# Nanobody substitutions at the interface with Mu phage endolysin Lys

The target is Mu phage endolysin Lys, from Leminorella.

Target sequence: MSTYHTDSAFVRAINYLLSVEGGYVNDPADRGGETKFGISKRAYPHLNIATLTREQAAEIYYTDYWLKARCNKLPFPIALMLFDAAVNHGLKAAVQQLQRAVRVSDDGIIGTKTFEAVRVTNSMQLMMRLAVERSRSYAKIIAGNPNQKRFLDGWFNRLIALVNEVCLDF

Starting nanobody, numbered sequentially like the target: EVQLVESGGGLVQAGESLRLSCAASGSISSMMMVGWYRQPPGKQREGVAAINLRDKIRYAESVKGRFAISKANAKNTVYLQMNSLRPEDTAVYYCKVLKGFNEYWGQGTQVTVSS

All structures and binding effects described here are inferred by computation, and none has been measured.

## Contacts around the target's C-terminus

The first mutant carries Ala50Leu in the binder's CDR2, where alanine rests against target Phe170. As a result of this substitution, predicted affinity decreases sharply. No reliable binding pose emerges, possibly because leucine is too bulky to fit beside the aromatic ring.

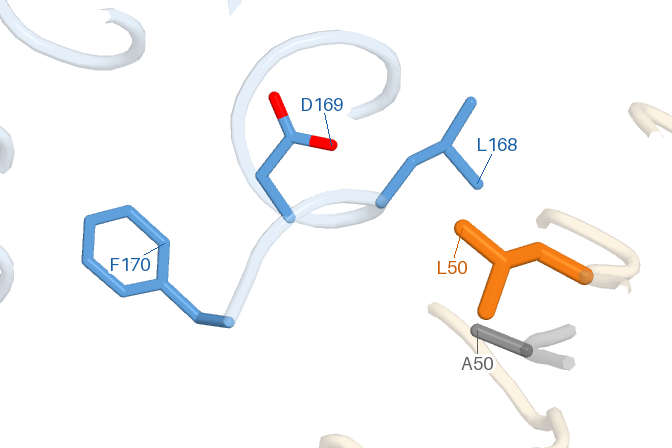
Ala50Leu near target Leu168, Asp169 and Phe170, with the old side chain gray, the new one orange and target residues blue. In every panel, a dashed line is a polar contact in that particular model; the text goes by what most predictions agree on, which may be fewer bonds.

The next mutant combines Met32Leu in CDR1 with Asn52Leu and Arg54Gly in CDR2. Met32 touches target Cys167 and Arg54 touches target Asn164, while Asn52 hydrogen-bonds to the Asn164 backbone and contacts Asn164 and Leu168. The combination is predicted to impair binding. The pose changes: Leu32 meets target Met128, Leu52 meets Asn164 and Cys167, and Gly54 makes no lasting contact. No single substitution can be blamed.

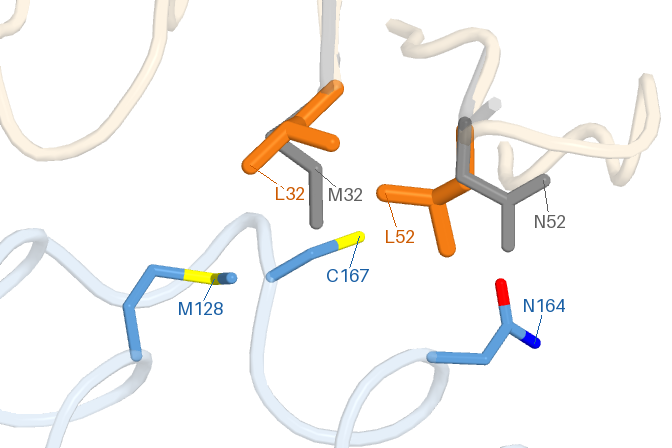
Asn52Leu and Met32Leu near target Met128, Asn164 and Cys167, with the old binder superimposed on the new pose.

Arg54Met alone replaces the arginine lying against target Asn164. Given this substitution, predicted binding stays about level, and the starting design remains the running best. Methionine keeps the contact, suggesting that in this pose a long side chain suffices without a charge.

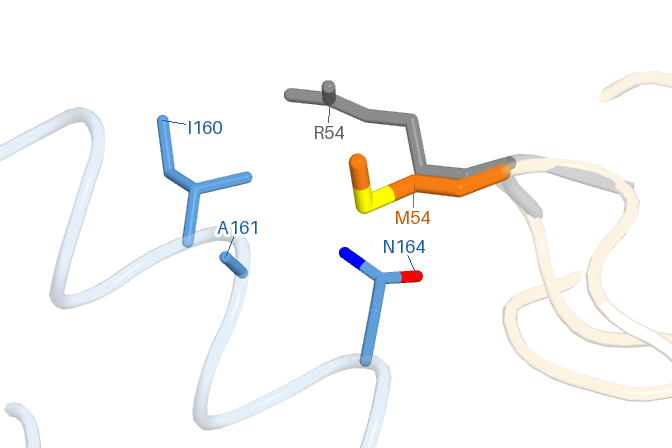
Arg54Met near target Ile160, Ala161 and Asn164.

Leu98Thr alters a CDR3 residue that packs against target Cys167. The sequence containing it is expected to bind far more loosely. It has no dependable pose, perhaps because threonine is too short to cover the cysteine.

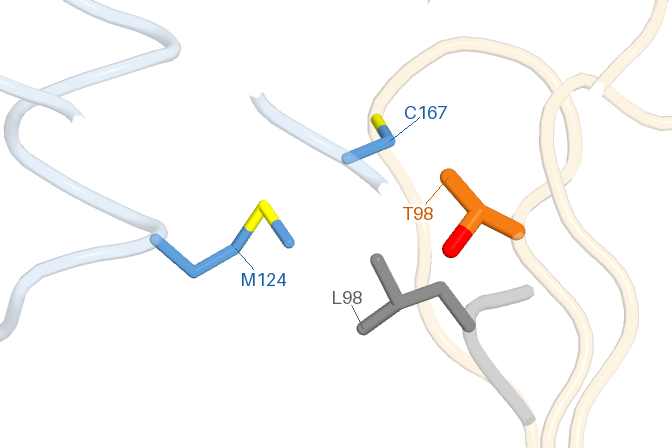
Leu98Thr near target Met124 and Cys167.

Met33Ile, Ala50Pro and Lys56Leu come together. Met33 touches target Cys167, Ala50 touches Phe170, and Lys56 forms a salt bridge with Glu165 while resting on Leu168. Modelled binding is worse than that of the running best. Ile33 contacts target Cys167 and Leu168, Pro50 meets Leu168, and Leu56 only grazes the target. Binder Tyr37 and Lys96 gain hydrogen bonds to the Phe170 backbone, but these may not offset the lost salt bridge and lost packing on Phe170.

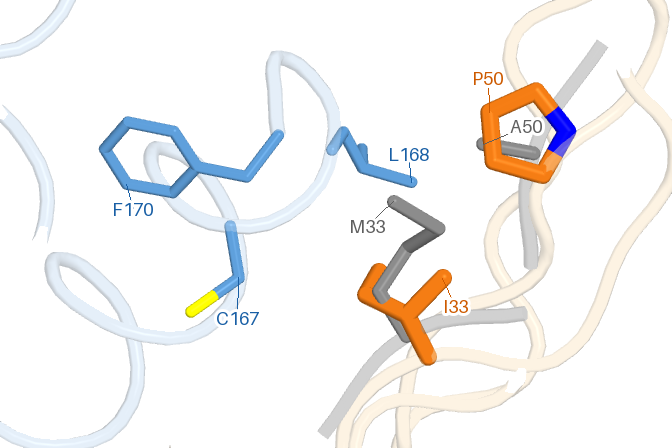
Met33Ile and Ala50Pro near target Cys167, Leu168 and Phe170.

Another mutant joins Arg54Lys, Tyr59Lys and Leu98Ser, at positions that respectively touch target Asn164, brush Phe170 and cover Cys167. This variant is predicted to bind much worse. It lacks a credible pose. The short serine recalls Leu98Thr, although its effect is not isolated.

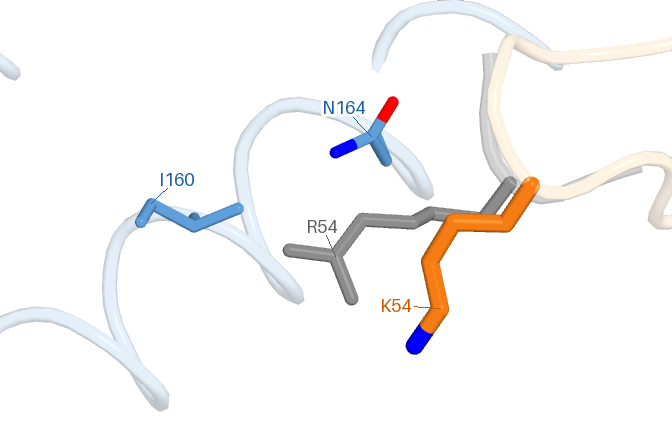
Arg54Lys near target Ile160 and Asn164, superimposed on the earlier pose.

Ala50Glu returns to the alanine beside target Phe170. With this substitution, computed affinity decreases steeply. No convincing pose forms. Like leucine, glutamate may crowd the site, and it also brings a negative charge toward target Asp169 and the chain's end.

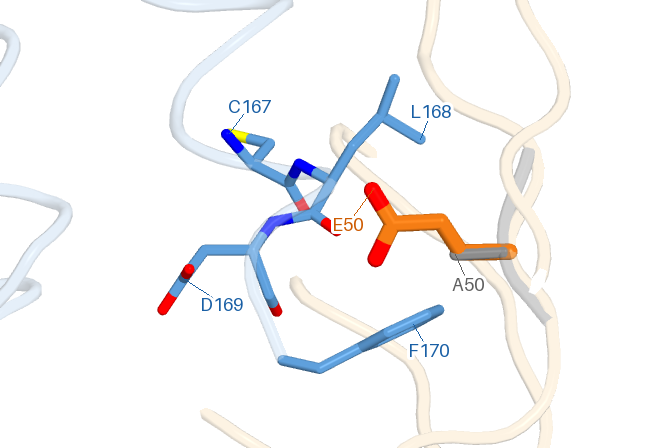
Ala50Glu near target Cys167, Leu168, Asp169 and Phe170, superimposed on the earlier pose.

## CDR2 and CDR3 along the target's last helix

Asn52Gly removes the side chain that contacts target Asn164 and Leu168 and hydrogen-bonds to the Asn164 backbone. It is predicted to improve binding, and the mutant becomes the running best. Gly52 itself hardly reaches the target, but binder Leu53 now packs against Ile160 and Val163, and Met32 against Met128. Binder Met32 and Met33 leave Cys167, and Arg54 leaves Asn164. Glycine may let the loop settle onto a more hydrophobic part of the helix.

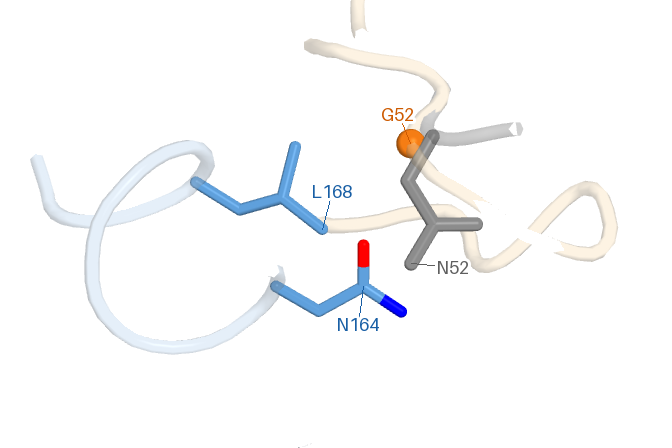
Asn52Gly near target Asn164 and Leu168, with the old binder superimposed on the new pose.

Leu53Arg, Tyr59Glu and Leu98Ile are then combined. Leu53 covers target Ile160 and Val163 and bonds to Asn164 through its backbone, Tyr59 brushes Phe170, and Leu98 touches Cys167. Given these substitutions, predicted binding drops sharply. No reliable pose remains. Arginine on a hydrophobic patch is a plausible cause, but the other changes may contribute.

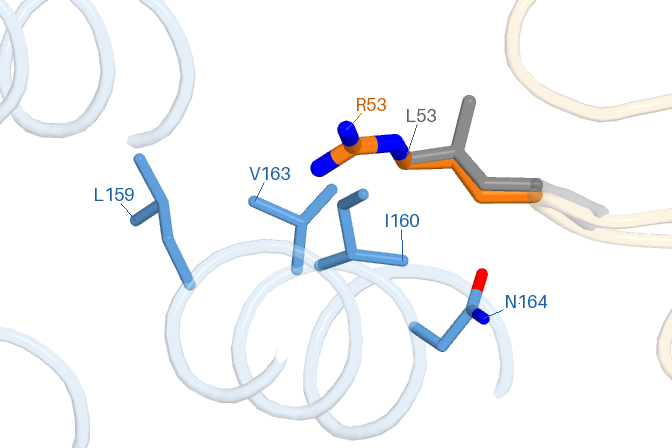
Leu53Arg near target Leu159, Ile160, Val163 and Asn164, superimposed on the earlier pose.

Lys99His changes a CDR3 residue with no persistent target contact. The sequence containing it is modelled to bind more tightly and becomes the running best. Histidine makes no persistent contact either, so the contacts do not explain the gain.

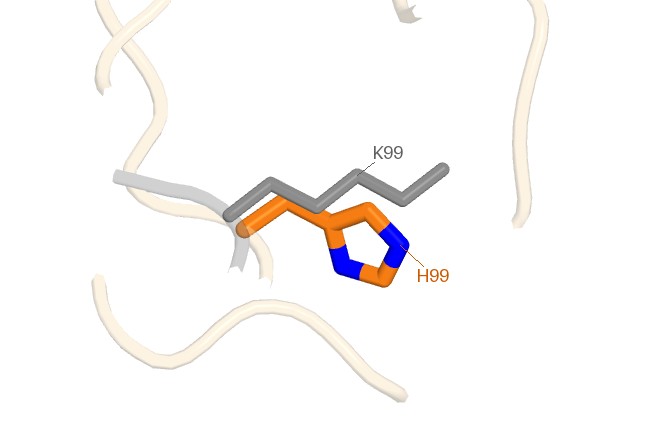
Lys99His, with no target residue close enough to be drawn.

## CDR2 around target Asn164

Lys56Asp replaces a lysine that now lies against target Asn164 and Leu168. Predicted binding is far worse than that of the running best. Asp56 hydrogen-bonds to Asn164 but no longer covers Leu168. Binder Arg58 also comes close to the like-charged target Arg12, and binder Phe101 loses target Arg129. In this setting, the new bond apparently does not repay those costs.

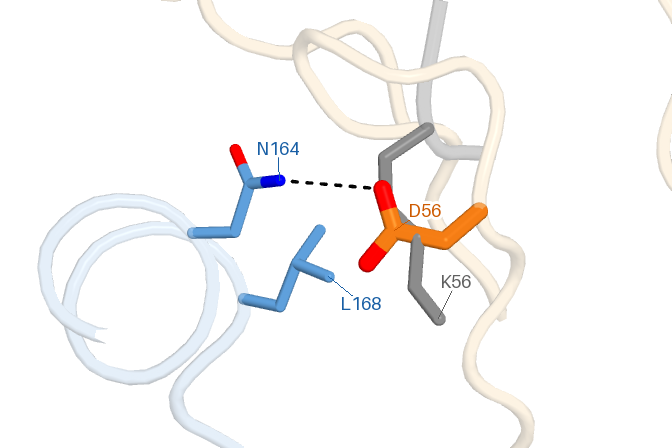
Lys56Asp near target Asn164 and Leu168.

Gly52Leu adds a side chain where glycine scarcely touches target Asn164 and Leu168. This variant is expected to bind worse. Leu52 packs against Asn164 and Cys167, and binder Tyr37 and Arg58 gain hydrogen bonds to the target backbone. However, binder Ala50 and Arg58 lose Phe170, and Lys56 loses Leu168. With these neighbors, the added bulk seems to displace useful packing.

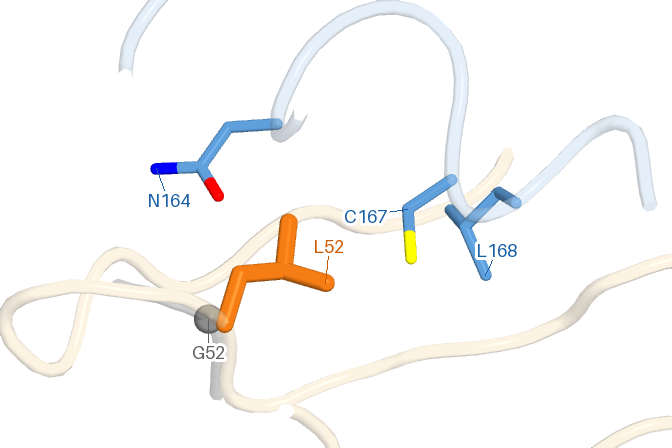
Gly52Leu near target Asn164, Cys167 and Leu168.

Arg58Asn removes an arginine that forms a salt bridge with target Glu165 and lies across Leu168 and Phe170. As a result, predicted affinity decreases greatly. No dependable pose is found, probably because asparagine offers neither the charge nor the reach.

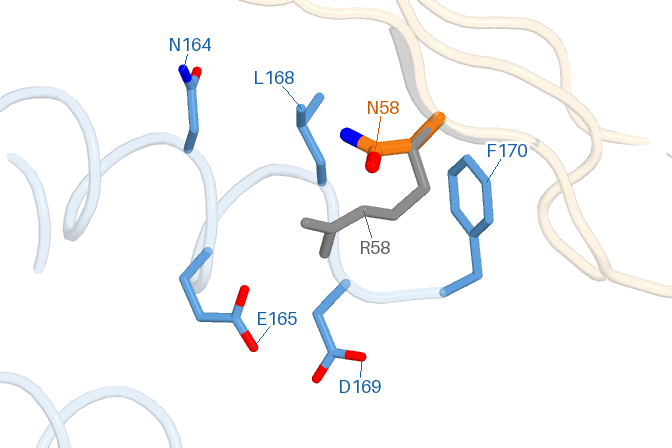
Arg58Asn near target Asn164, Glu165, Leu168, Asp169 and Phe170, superimposed on the earlier pose.

Arg54His affects a residue that now hydrogen-bonds to target Asn157 and rests on Ile160. It is expected to impair binding. Histidine keeps the Ile160 contact but loses the hydrogen bond. Length may matter here, as the earlier tolerance of methionine in a different pose also suggests.

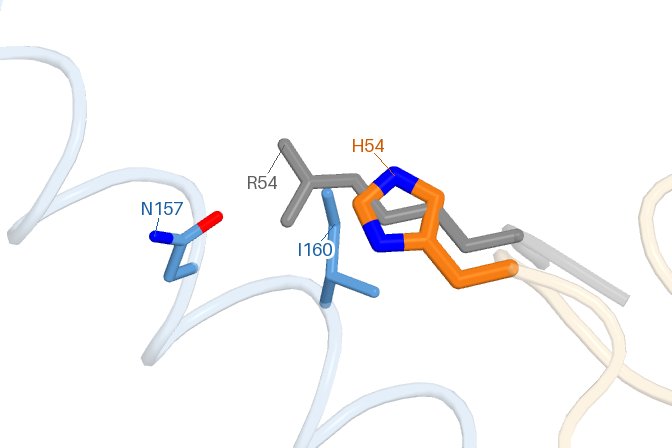
Arg54His near target Asn157 and Ile160.

## The CDR loops and the target's tail

Gly52Leu, Lys56Asp and Leu98Lys are introduced together. Gly52 skims target Asn164 and Leu168, Lys56 packs against both, and Leu98 touches Cys167. Given this combination, predicted binding rises, and the mutant becomes the running best.

Leu52 packs against target Asn164 and Cys167, and Asp56 hydrogen-bonds to Asn164. Lys98 bonds to the Cys167 backbone and forms a salt bridge with target Asp169, which also gains a salt bridge from binder Lys96 and a hydrogen bond from Tyr37. Binder Met32 regains Cys167, while Arg58 loses Phe170 and Phe101 loses Arg129. Since Gly52Leu and Lys56Asp are each unfavorable alone, the network around Asp169 is a plausible source of the gain. Leu98Lys is not tested alone, however, so the credit belongs to the combination.

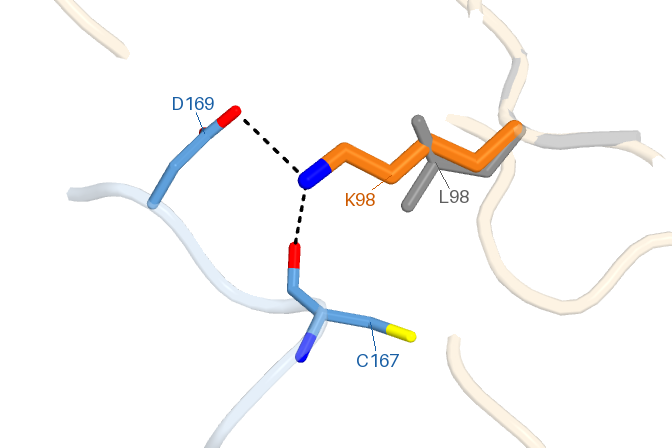
Leu98Lys near target Cys167 and Asp169, with the old binder superimposed on the new pose.

Val34Ala shortens a CDR1 residue that has no lasting target contact. The sequence containing it is predicted to bind about as tightly, and the substitution is not kept. Alanine likewise stays clear of the target, which may explain the indifference.

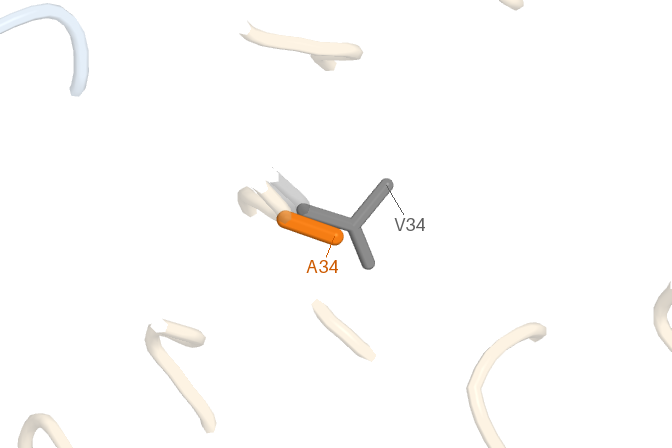
Val34Ala, with no target residue close enough to be drawn.

Arg58Asp reverses the charge of the residue that pairs with target Glu165 and rests on Leu168. Computed binding is far worse than that of the running best. No credible pose results. As with asparagine, the salt bridge and reach are presumably lost, and aspartate may also repel Glu165.

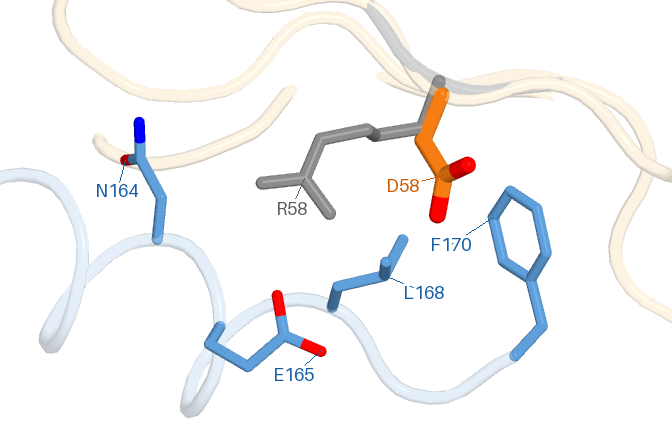
Arg58Asp near target Asn164, Glu165, Leu168 and Phe170, superimposed on the earlier pose.

## The resulting interface

The best design overall differs from the start by Asn52Leu, Lys56Asp, Leu98Lys and Lys99His. It is predicted to bind far better, with a confidently modelled interface.

Final sequence: EVQLVESGGGLVQAGESLRLSCAASGSISSMMMVGWYRQPPGKQREGVAAILLRDDIRYAESVKGRFAISKANAKNTVYLQMNSLRPEDTAVYYCKVKHGFNEYWGQGTQVTVSS

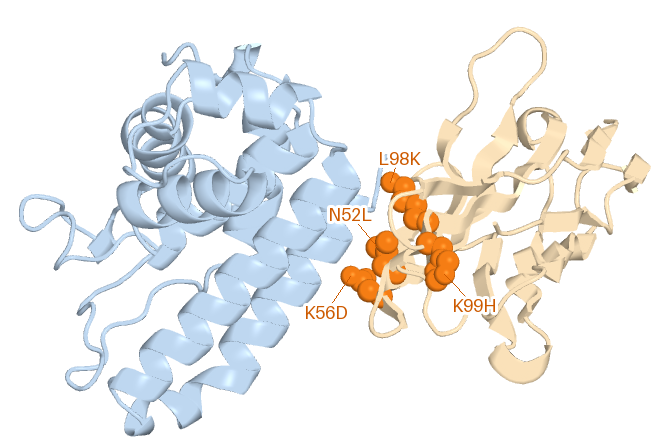
The final complex, with the target pale blue, the binder pale orange and side chains that differ from the start shown as orange spheres.

The predictions favor a binder that combines hydrophobic packing on the target's helices with positive charges facing its acidic C-terminal region. Binder Arg58 supplies a long, basic side chain for target Glu165 and Leu168, and a small alanine at position 50 accommodates Phe170. Binder Lys96, Lys98 and Tyr37 surround target Asp169.

On the helices, binder Leu53 covers target Ile160, Arg54 reaches Asn157, and Met32 and Phe101 pack around Met128. Leu52 and Asp56 engage target Asn164 but are favored only together with Lys98. Without those partners, the predictions prefer glycine at 52 and lysine at 56. Histidine at 99 is favored for reasons the contacts do not reveal.

The predictions argue against bulky or acidic residues at binder position 50, short side chains at 98, histidine at 54, and asparagine or aspartate at 58.